Designing a nanobody against a bacterial DUF1330 domain-containing protein

The target sequence: MPAYWVARSKINDPVEYKKYTDQVPGIIAKFGGKVLARGGRFEIMEGPDKFQRFVVIEFPTFEQGVACFRSPEYDAAAKFRRQNGVGEVETIMVDAGDATK

The starting nanobody (VHH) sequence: EVQLVESGGGVVQPGGSLRLSCAASGFTVSDYFMYWYRQAAGIERELIAAIARNGKISYVDSVKGRFTISRDNSENTMYLQMNSLRAEDTGLYYCARELGAGDEYDDGGKDIWGQGTLVTVSS

Here is the predicted structure of the unmutated complex.
């Protein structure tokens, strides 16, 4: 069953943040991830009006998505966005399906 | 159709100034992160300046204080004002838009590029 990496970002230093985003596609692909949404049009329907980037990535399994996020490769890339207030990012991993049934 | 067209390049003496333009069509410049890159002969493209969707700007150290990125949403155009130019600033200058999901490249992150405009700084 697939899972979804869902993230939203406030980007304070776009030059430094780009050093992170340039590396991520290769890492995502290594773990079988497929980008469903990134960098396009969005509208905040309610909630905080501070985020400027929204990302949805599908992974073949929840475990592969978590392994990607916790990988040494991803951790190294993410230092560029985590340091010096470069970005403020909220990321979750969500399993597919409707668990309320 | 998404297009980016750079202009304003030319030949200038050291210490001179140039203003580059990046005219966009097929999208609104303020809806995307926009970038300026340069490429000297034999070297990979170098990111030099960026403007975020909310107008936040940053530069690499080599151009800080000399180059200014801006945009004019009414003209759907991004600019790069280059002052105090030096010989090492010579190269092709490209503007770029961050690639969104569902664009032509499904490899997950290549920017969309213009053709470039040549800047030559020589005495």
């Amino acid at each position: 069953m697939p899972a979804y990496w869902v993230a939203r970002s406030k980007i304070n230093d776009p030059v430094e943040y780009k050093k992170y985003t340039d590396q991520v596609p290769g890492i995502i692909a290594k773990f079988g991830g497929k980008v469903l949404a990134r960098g396009g049009r969005f509208e905040i329907m309610e909630g905080p009006d501070k985020f400027q980037r929204f990302v949805v990535i599908e992974f073949p399994t929840f475990e592969q998505g978590v392994a990607c996020f916790r990988s040494p490769e991803y951790d190294a890339a993410a230092k560029f966005r985590r340091q010096n207030g470069v970005g403020e990012v909220e990321t979750i991993m969500v399993d597919a399906g409707d668990a309320t049934k | 159709e998404v297009q980016l067209v750079e202009s304003g390049g030319g030949v200038v003496q050291p210490g001179g100034s140039l203003r580059l333009s990046c005219a966009a069509s097929g999208f609104t410049v303020s809806d995307y992160f926009m970038y300026w890159y340069r490429q000297a002969a034999g070297i990979e493209r170098e990111l030099i300046a960026a403007i975020a969707r909310n107008g936040k700007i940053s530069y690499v150290d080599s151009v800080k204080g000399r180059f200014t990125i801006s945009r004019d949403n009414s003209e759907n155009t991004m600019y790069l004002q280059m002052n105090s130019l030096r010989a090492e600033d010579t190269g092709l200058y490209y503007c770029a838009r961050e690639l969104g999901a569902g664009d032509e490249y499904d490899d997950g992150g290549k920017d969309i590029w213009g053709q470039g405009t040549l800047v030559t700084v020589s005495s």

Residues were numbered sequentially along each chain, without an antibody scheme. The site had two main parts. Target residues I11 to K18, running from a strand into a helix, met the binder's CDR1, CDR2 and framework, with target K18 held by binder Y35, Y37, L47 and D111. Target A37 to F42, mostly loop, together with Q52 and R53, met CDR2 and CDR3. All structures were computer models, and every effect on binding was predicted from them rather than measured. Each design was compared with the baseline, the best design up to that point.

The first design was Y35->G/Y59->W/G109->D. Binder Y35 had rested against target K18, while Y59 had grazed target V15, and G109 target P25 and R38. The combination was predicted to be neutral. The pose shifted and G35 and D109 made no lasting contact, but binder E98 gained a salt bridge to target K18, perhaps offsetting the lost ring.

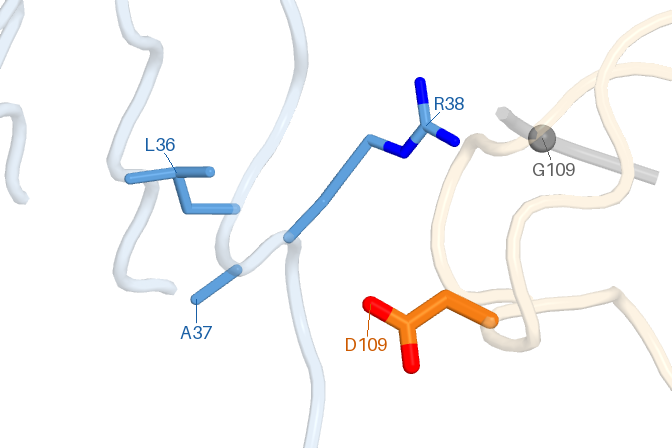
G109->D is shown near target L36, A37 and R38, with the old binder laid onto the new pose (old side chain gray, new orange, target blue). In every panel, a dashed line is a polar contact in that particular model; the text goes by what most predictions agree on, which may be fewer bonds.

In Y32->T/R53->L/S58->W, binder Y32 had skimmed target G39 and G40, and binder R53 had hydrogen-bonded to the target G40 backbone and touched F42. Binder S58 had hydrogen-bonded to target D13 and the V15 backbone. This design ranked lower. T32 and W58 found backbone hydrogen bonds at target G39 and I11, but these apparently did not repay the bonds lost with the arginine and serine.

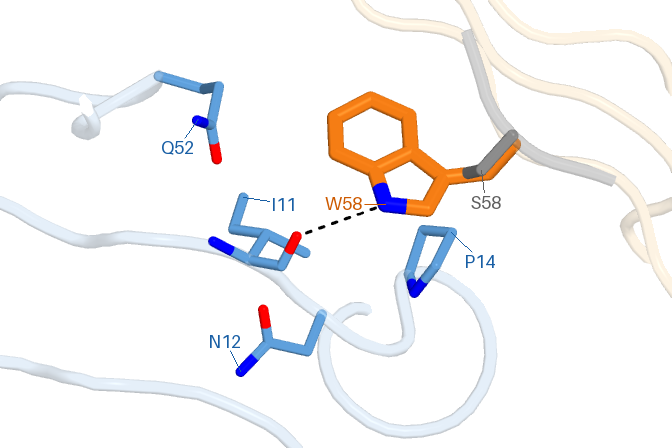
S58->W is overlaid near target I11, P14 and Q52.

R53->T/S58->I/A101->Q changed the same CDR2 pair along with CDR3's A101, which had touched target A37 and bonded to R38 through the backbone. It was predicted to be deleterious. In a shifted pose, T53 kept the bond to target G40, but I58 made no hydrogen bonds and Q101 had no stable partner. Either loss could have contributed.

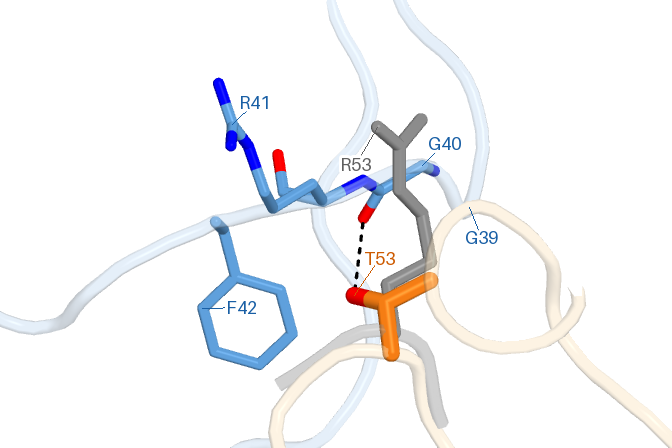
R53->T is overlaid near target G40, R41 and F42.

K56->S shortened a CDR2 lysine that had lain against target N12. The ranking hardly moved. Serine only brushed target I11, N12 and P14, suggesting that the long, charged side chain had added little.

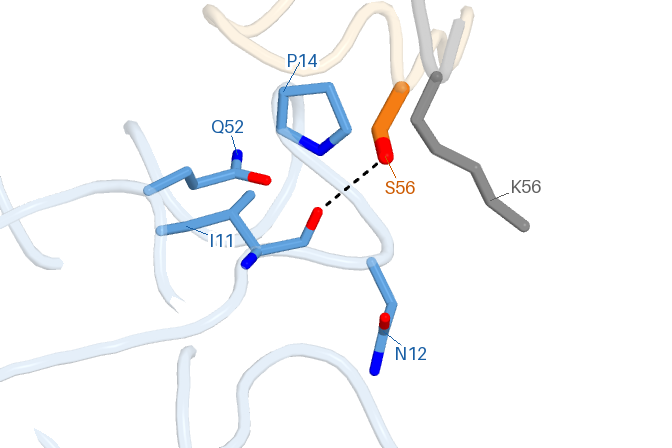
K56->S is shown with target I11, N12 and P14.

F33->R/R53->T/E98->D altered all three CDRs. Binder F33 had covered target I11 and P14, binder R53 had reached target G40 and F42, and E98 had formed a salt bridge with target R53. The design ranked far lower. No reliable pose emerged, so contacts could not explain the result, although a new positive charge near target R53 may have been unfavorable.

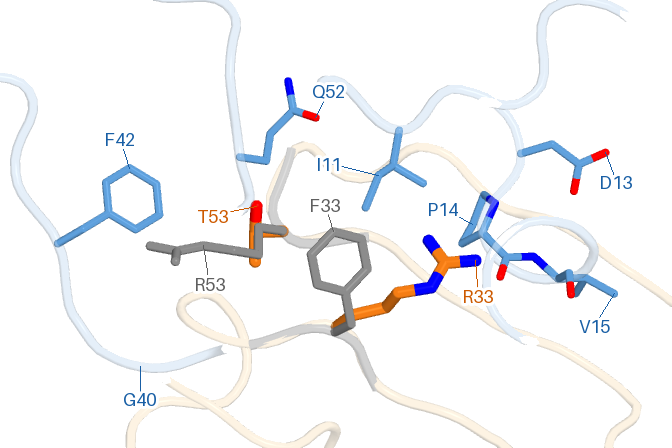
R53->T and F33->R are laid onto the earlier pose, near target I11, P14, G40 and F42.

Y35->R/A52->Y/K56->V replaced residues that had touched target K18, P14 and N12, respectively. It was predicted to be strongly deleterious, and the binder could not be placed with confidence. Arginine beside target K18 and a bulky ring against target P14 were both plausible causes, but neither was tested alone.

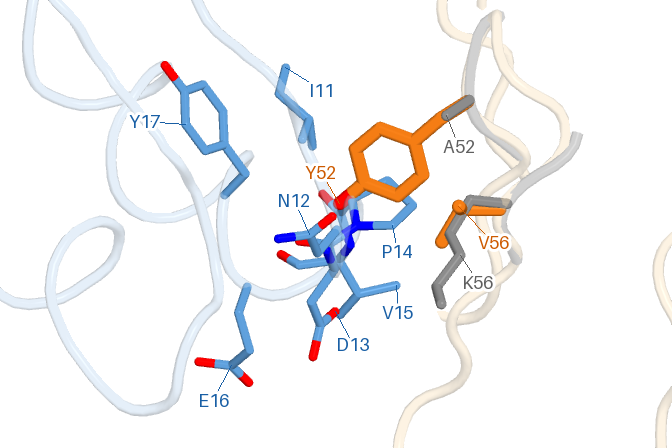
K56->V and A52->Y are laid onto the earlier pose, near target N12, D13 and P14.

N54->G/K56->A trimmed CDR2 side chains that had met target Q52 and N12. This design ranked higher and became the baseline. A56 still touched target N12, while G54 nearly lost target Q52. No new contact explained the gain, though glycine may have let the loop turn more easily.

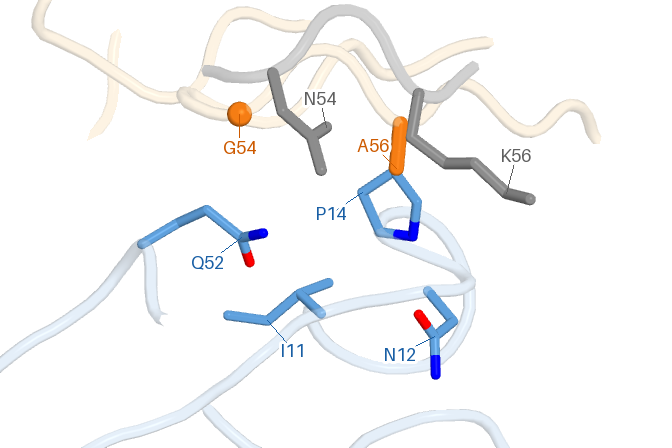
K56->A and N54->G are shown with target N12 and Q52.

R53->Q exchanged the binder arginine at target G40 and F42 for an uncharged amide. The replacement was predicted to be beneficial and was carried forward. Q53 hydrogen-bonded to target R53, and binder D31 gained a backbone bond to target G40, although A101 lost its bond to target R38. Glutamine probably suited this arginine-rich surface because it removed a positive charge and could accept a hydrogen bond. Leucine and threonine had also removed the charge, but only alongside other replacements.

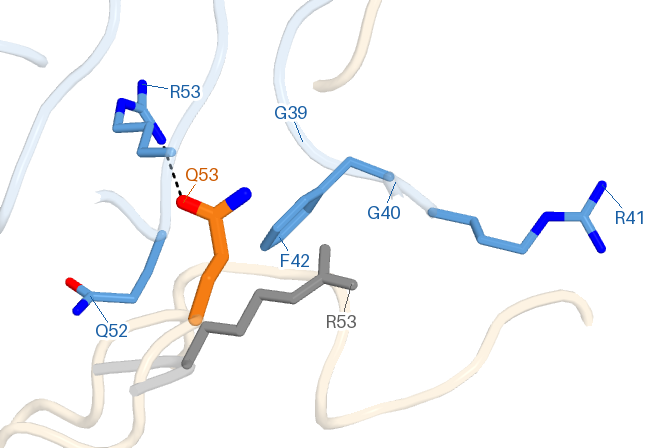
Binder R53->Q is shown with target G40, F42 and R53.

S58->M changed only the CDR2 serine that bonded to target D13 and V15. The design ranked far lower. Methionine lay against target I11 and P14 without either hydrogen bond, and the pose moved. Together with the tryptophan and isoleucine designs, this suggested that the start of the target helix favored a small hydroxyl side chain.

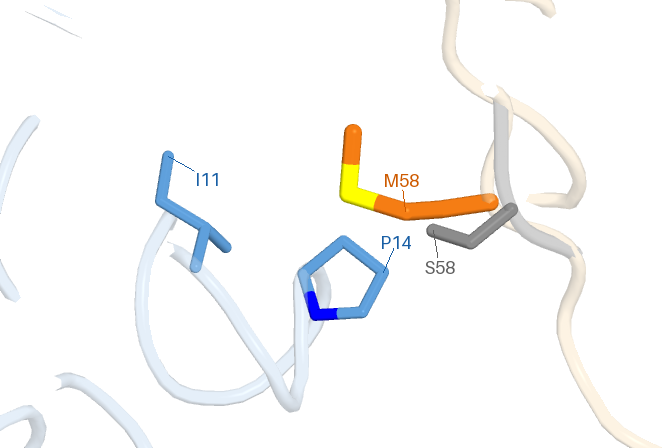
S58->M is overlaid near target I11 and P14.

G100->A added a methyl group where the CDR3 backbone had hydrogen-bonded to target R38. The predicted effect was neutral. Alanine kept only a glancing contact with that arginine, so this particular bond seemed dispensable.

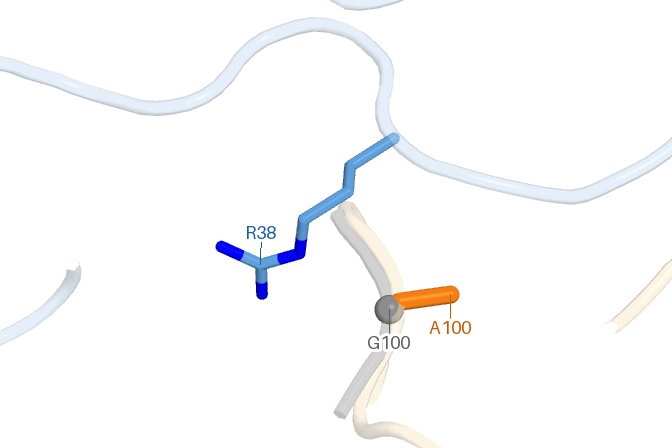
G100->A is shown with target R38.

Y32->G removed a CDR1 ring that by now rested on target G39 and G40. The design ranked level with the baseline. Glycine made no persistent contact, and binder D31 lost its backbone bond to target G40, implying that this edge of the interface contributed little.

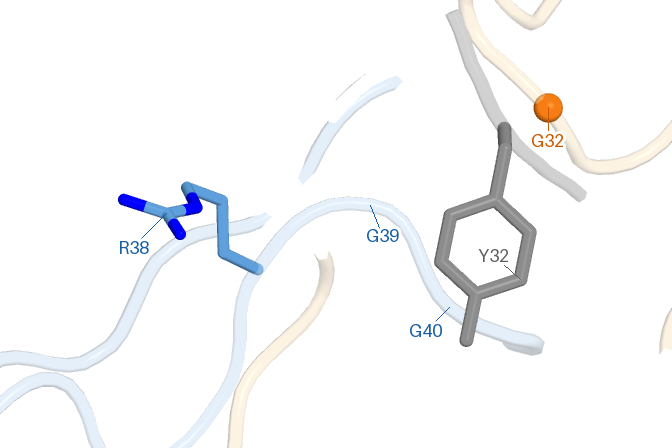
Y32->G is shown with target R38, G39 and G40.

Y32->H/A50->L/Y105->I changed that ring again, along with A50, which had sat against target P14 and V15, and Y105, which had touched target P25. The prediction was strongly deleterious. The pose shifted, leaving H32 grazing target G39 and L50 touching only target P14, while I105 retained target P25. Crowding by leucine at the helix was a plausible cause, though it was not isolated.

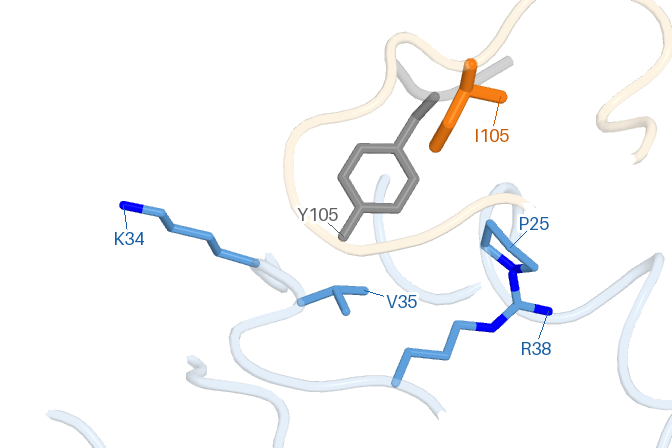
Y105->I is shown with target P25, V35 and R38.

In F33->E/L99->P/K110->L, binder F33 had contacted target I11, P14 and Y17, the L99 backbone had bonded to target R38, and K110 had lacked a regular partner. The design ranked higher, and all three replacements entered the baseline. E33 kept target I11 and formed a salt bridge with target R53, while binder E98 gained one with target R38. P99 preserved the backbone bond, and L110 stayed out of steady contact. Better charge pairing was a likely reason, but proline could also have stiffened CDR3.

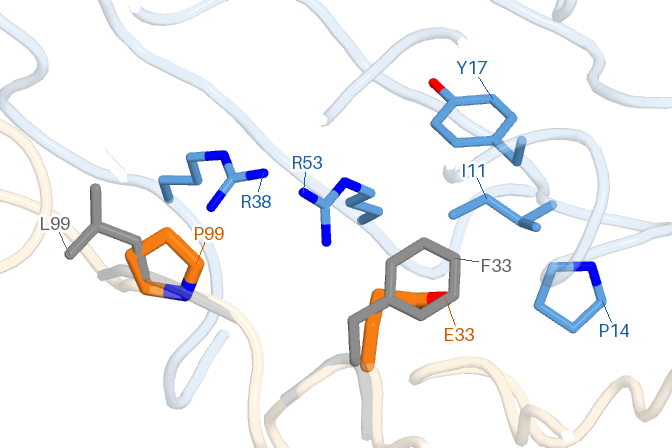
F33->E and L99->P are shown with target I11, R38 and R53.

Y32->R put a positive charge in place of the ring lying on target G39 and G40. It was predicted to be neutral. Arginine bonded to the target R38 backbone, while binder G102 and Y105 lost their contacts with target V35, possibly an even trade.

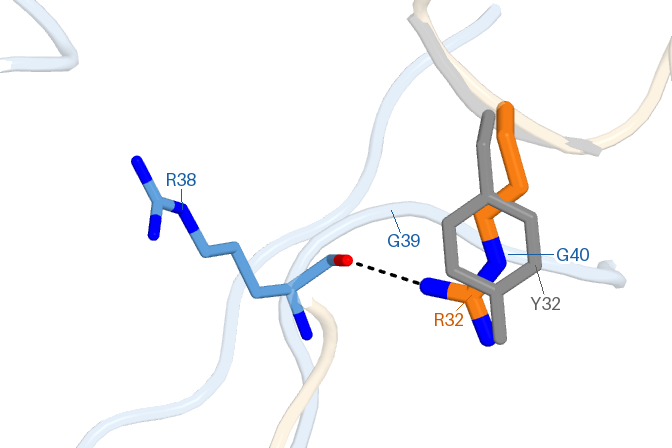
Y32->R is shown with target R38, G39 and G40.

E98->Y replaced the CDR3 glutamate that bridged target R38 and R53. This design ranked lower. Tyrosine leaned on target T21 and R53 but could form neither salt bridge, and binder D31 and E33 also lost contacts. Negative charge appeared more useful here than aromatic surface.

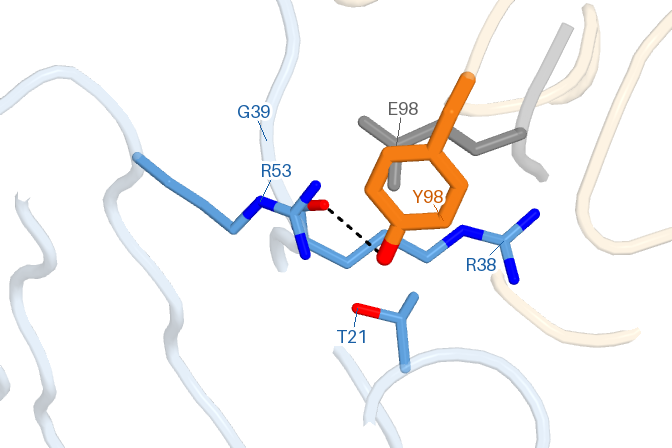
E98->Y is shown with target T21, R38 and R53.

In D31->I/I57->A/Y59->F, binder D31 had shared a backbone bond with target G40, while I57 and Y59 had only brushed target P14 and V15. The set was predicted to be deleterious. I31 kept the bond and added target R41, and the other two contacts stayed faint. The cost may have been indirect, since CDR3 lost a salt bridge to target R38 and hydrogen bonds to target R38 and V35.

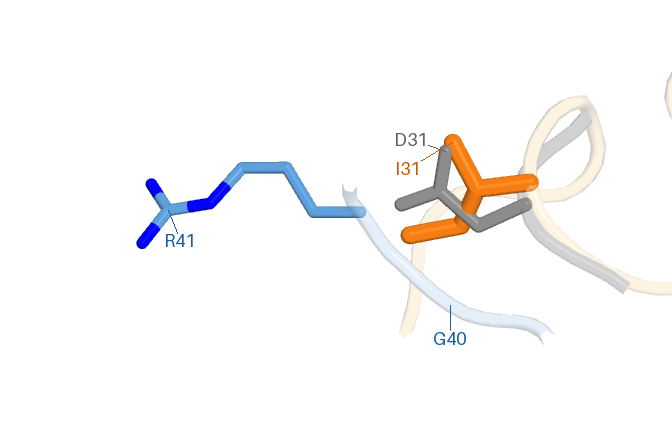
D31->I is shown with target G40 and R41.

I57->L moved the branch of a CDR2 side chain that had scarcely reached target P14. The ranking was essentially unchanged. Leucine remained at the fringe of target N12 and P14, where its shape probably mattered little.

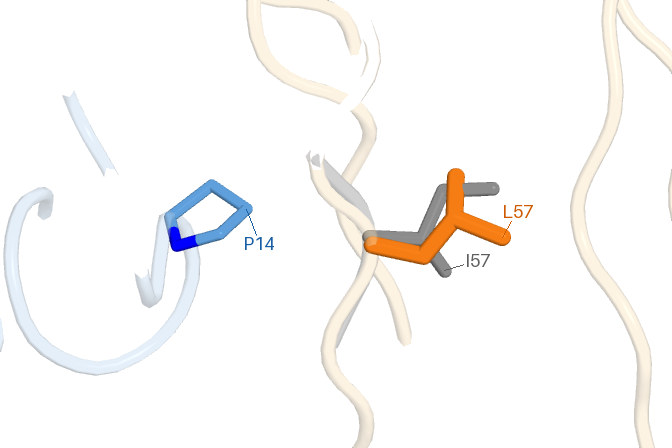
I57->L is shown with target P14.

D31->Y placed a ring at the CDR1 position bonded to target G40. The replacement was predicted to be neutral. Tyrosine kept the bond and reached target R41, while CDR3 lost contacts with target P25 and V35. As with isoleucine, the bond presumably survived because it used only backbone atoms.

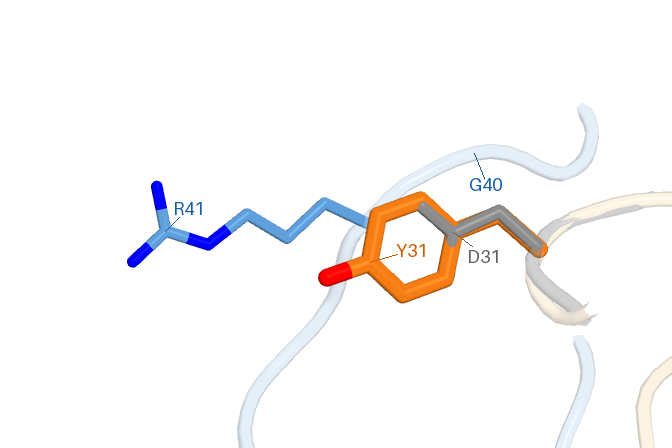
D31->Y is shown with target G40 and R41.

E98->Y/P99->D changed both the glutamate paired with target R38 and R53 and the proline whose backbone bonded to target R38. It ranked far lower. Y98 hydrogen-bonded to target R38, but its position no longer supplied salt bridges, and D99 only skimmed the target loop. The drop exceeded that for E98->Y alone, suggesting that a neighboring acid was no substitute and that proline helped shape CDR3.

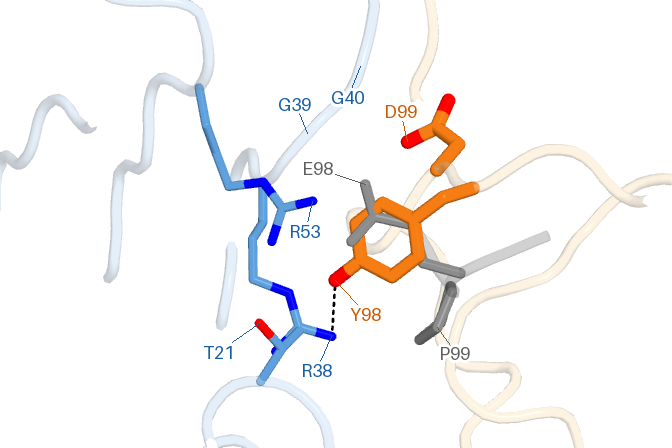
E98->Y and P99->D are shown with target T21, R38, G39 and R53.

The best design carried F33->E/R53->Q/N54->G/K56->A/L99->P/K110->L. It ranked far higher than the start and had a confidently predicted interface.

Its sequence: EVQLVESGGGVVQPGGSLRLSCAASGFTVSDYEMYWYRQAAGIERELIAAIAQGGAISYVDSVKGRFTISRDNSENTMYLQMNSLRAEDTGLYYCAREPGAGDEYDDGGLDIWGQGTLVTVSS

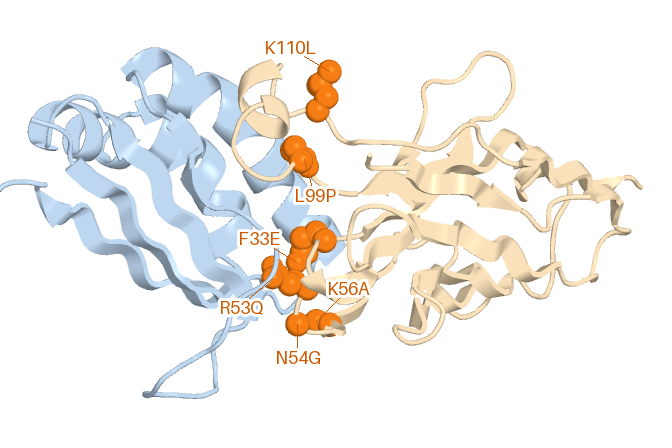
The whole final complex is shown with the target pale blue, the binder pale orange and the side chains that differ from the start as orange spheres.

Against target D13 to V15, the predictions favored small binder residues, most clearly the hydrogen-bonding S58 and, less certainly, A50 and A52. Against target R38 and R53, they favored an acid at binder position 98 and an uncharged amide at binder position 53. Binder E33, P99 and L110 were favored as a group, as were G54 and A56. Binder Y37, L47 and D111 surrounded target K18 but were never varied, while positions 31, 32, 57 and 100 tolerated single replacements without gain. The modelled results argued against large hydrophobic residues at binder position 58 and loss of the charge at 98, and more tentatively against bulk at 50 or 52 and arginine at 33 or 35.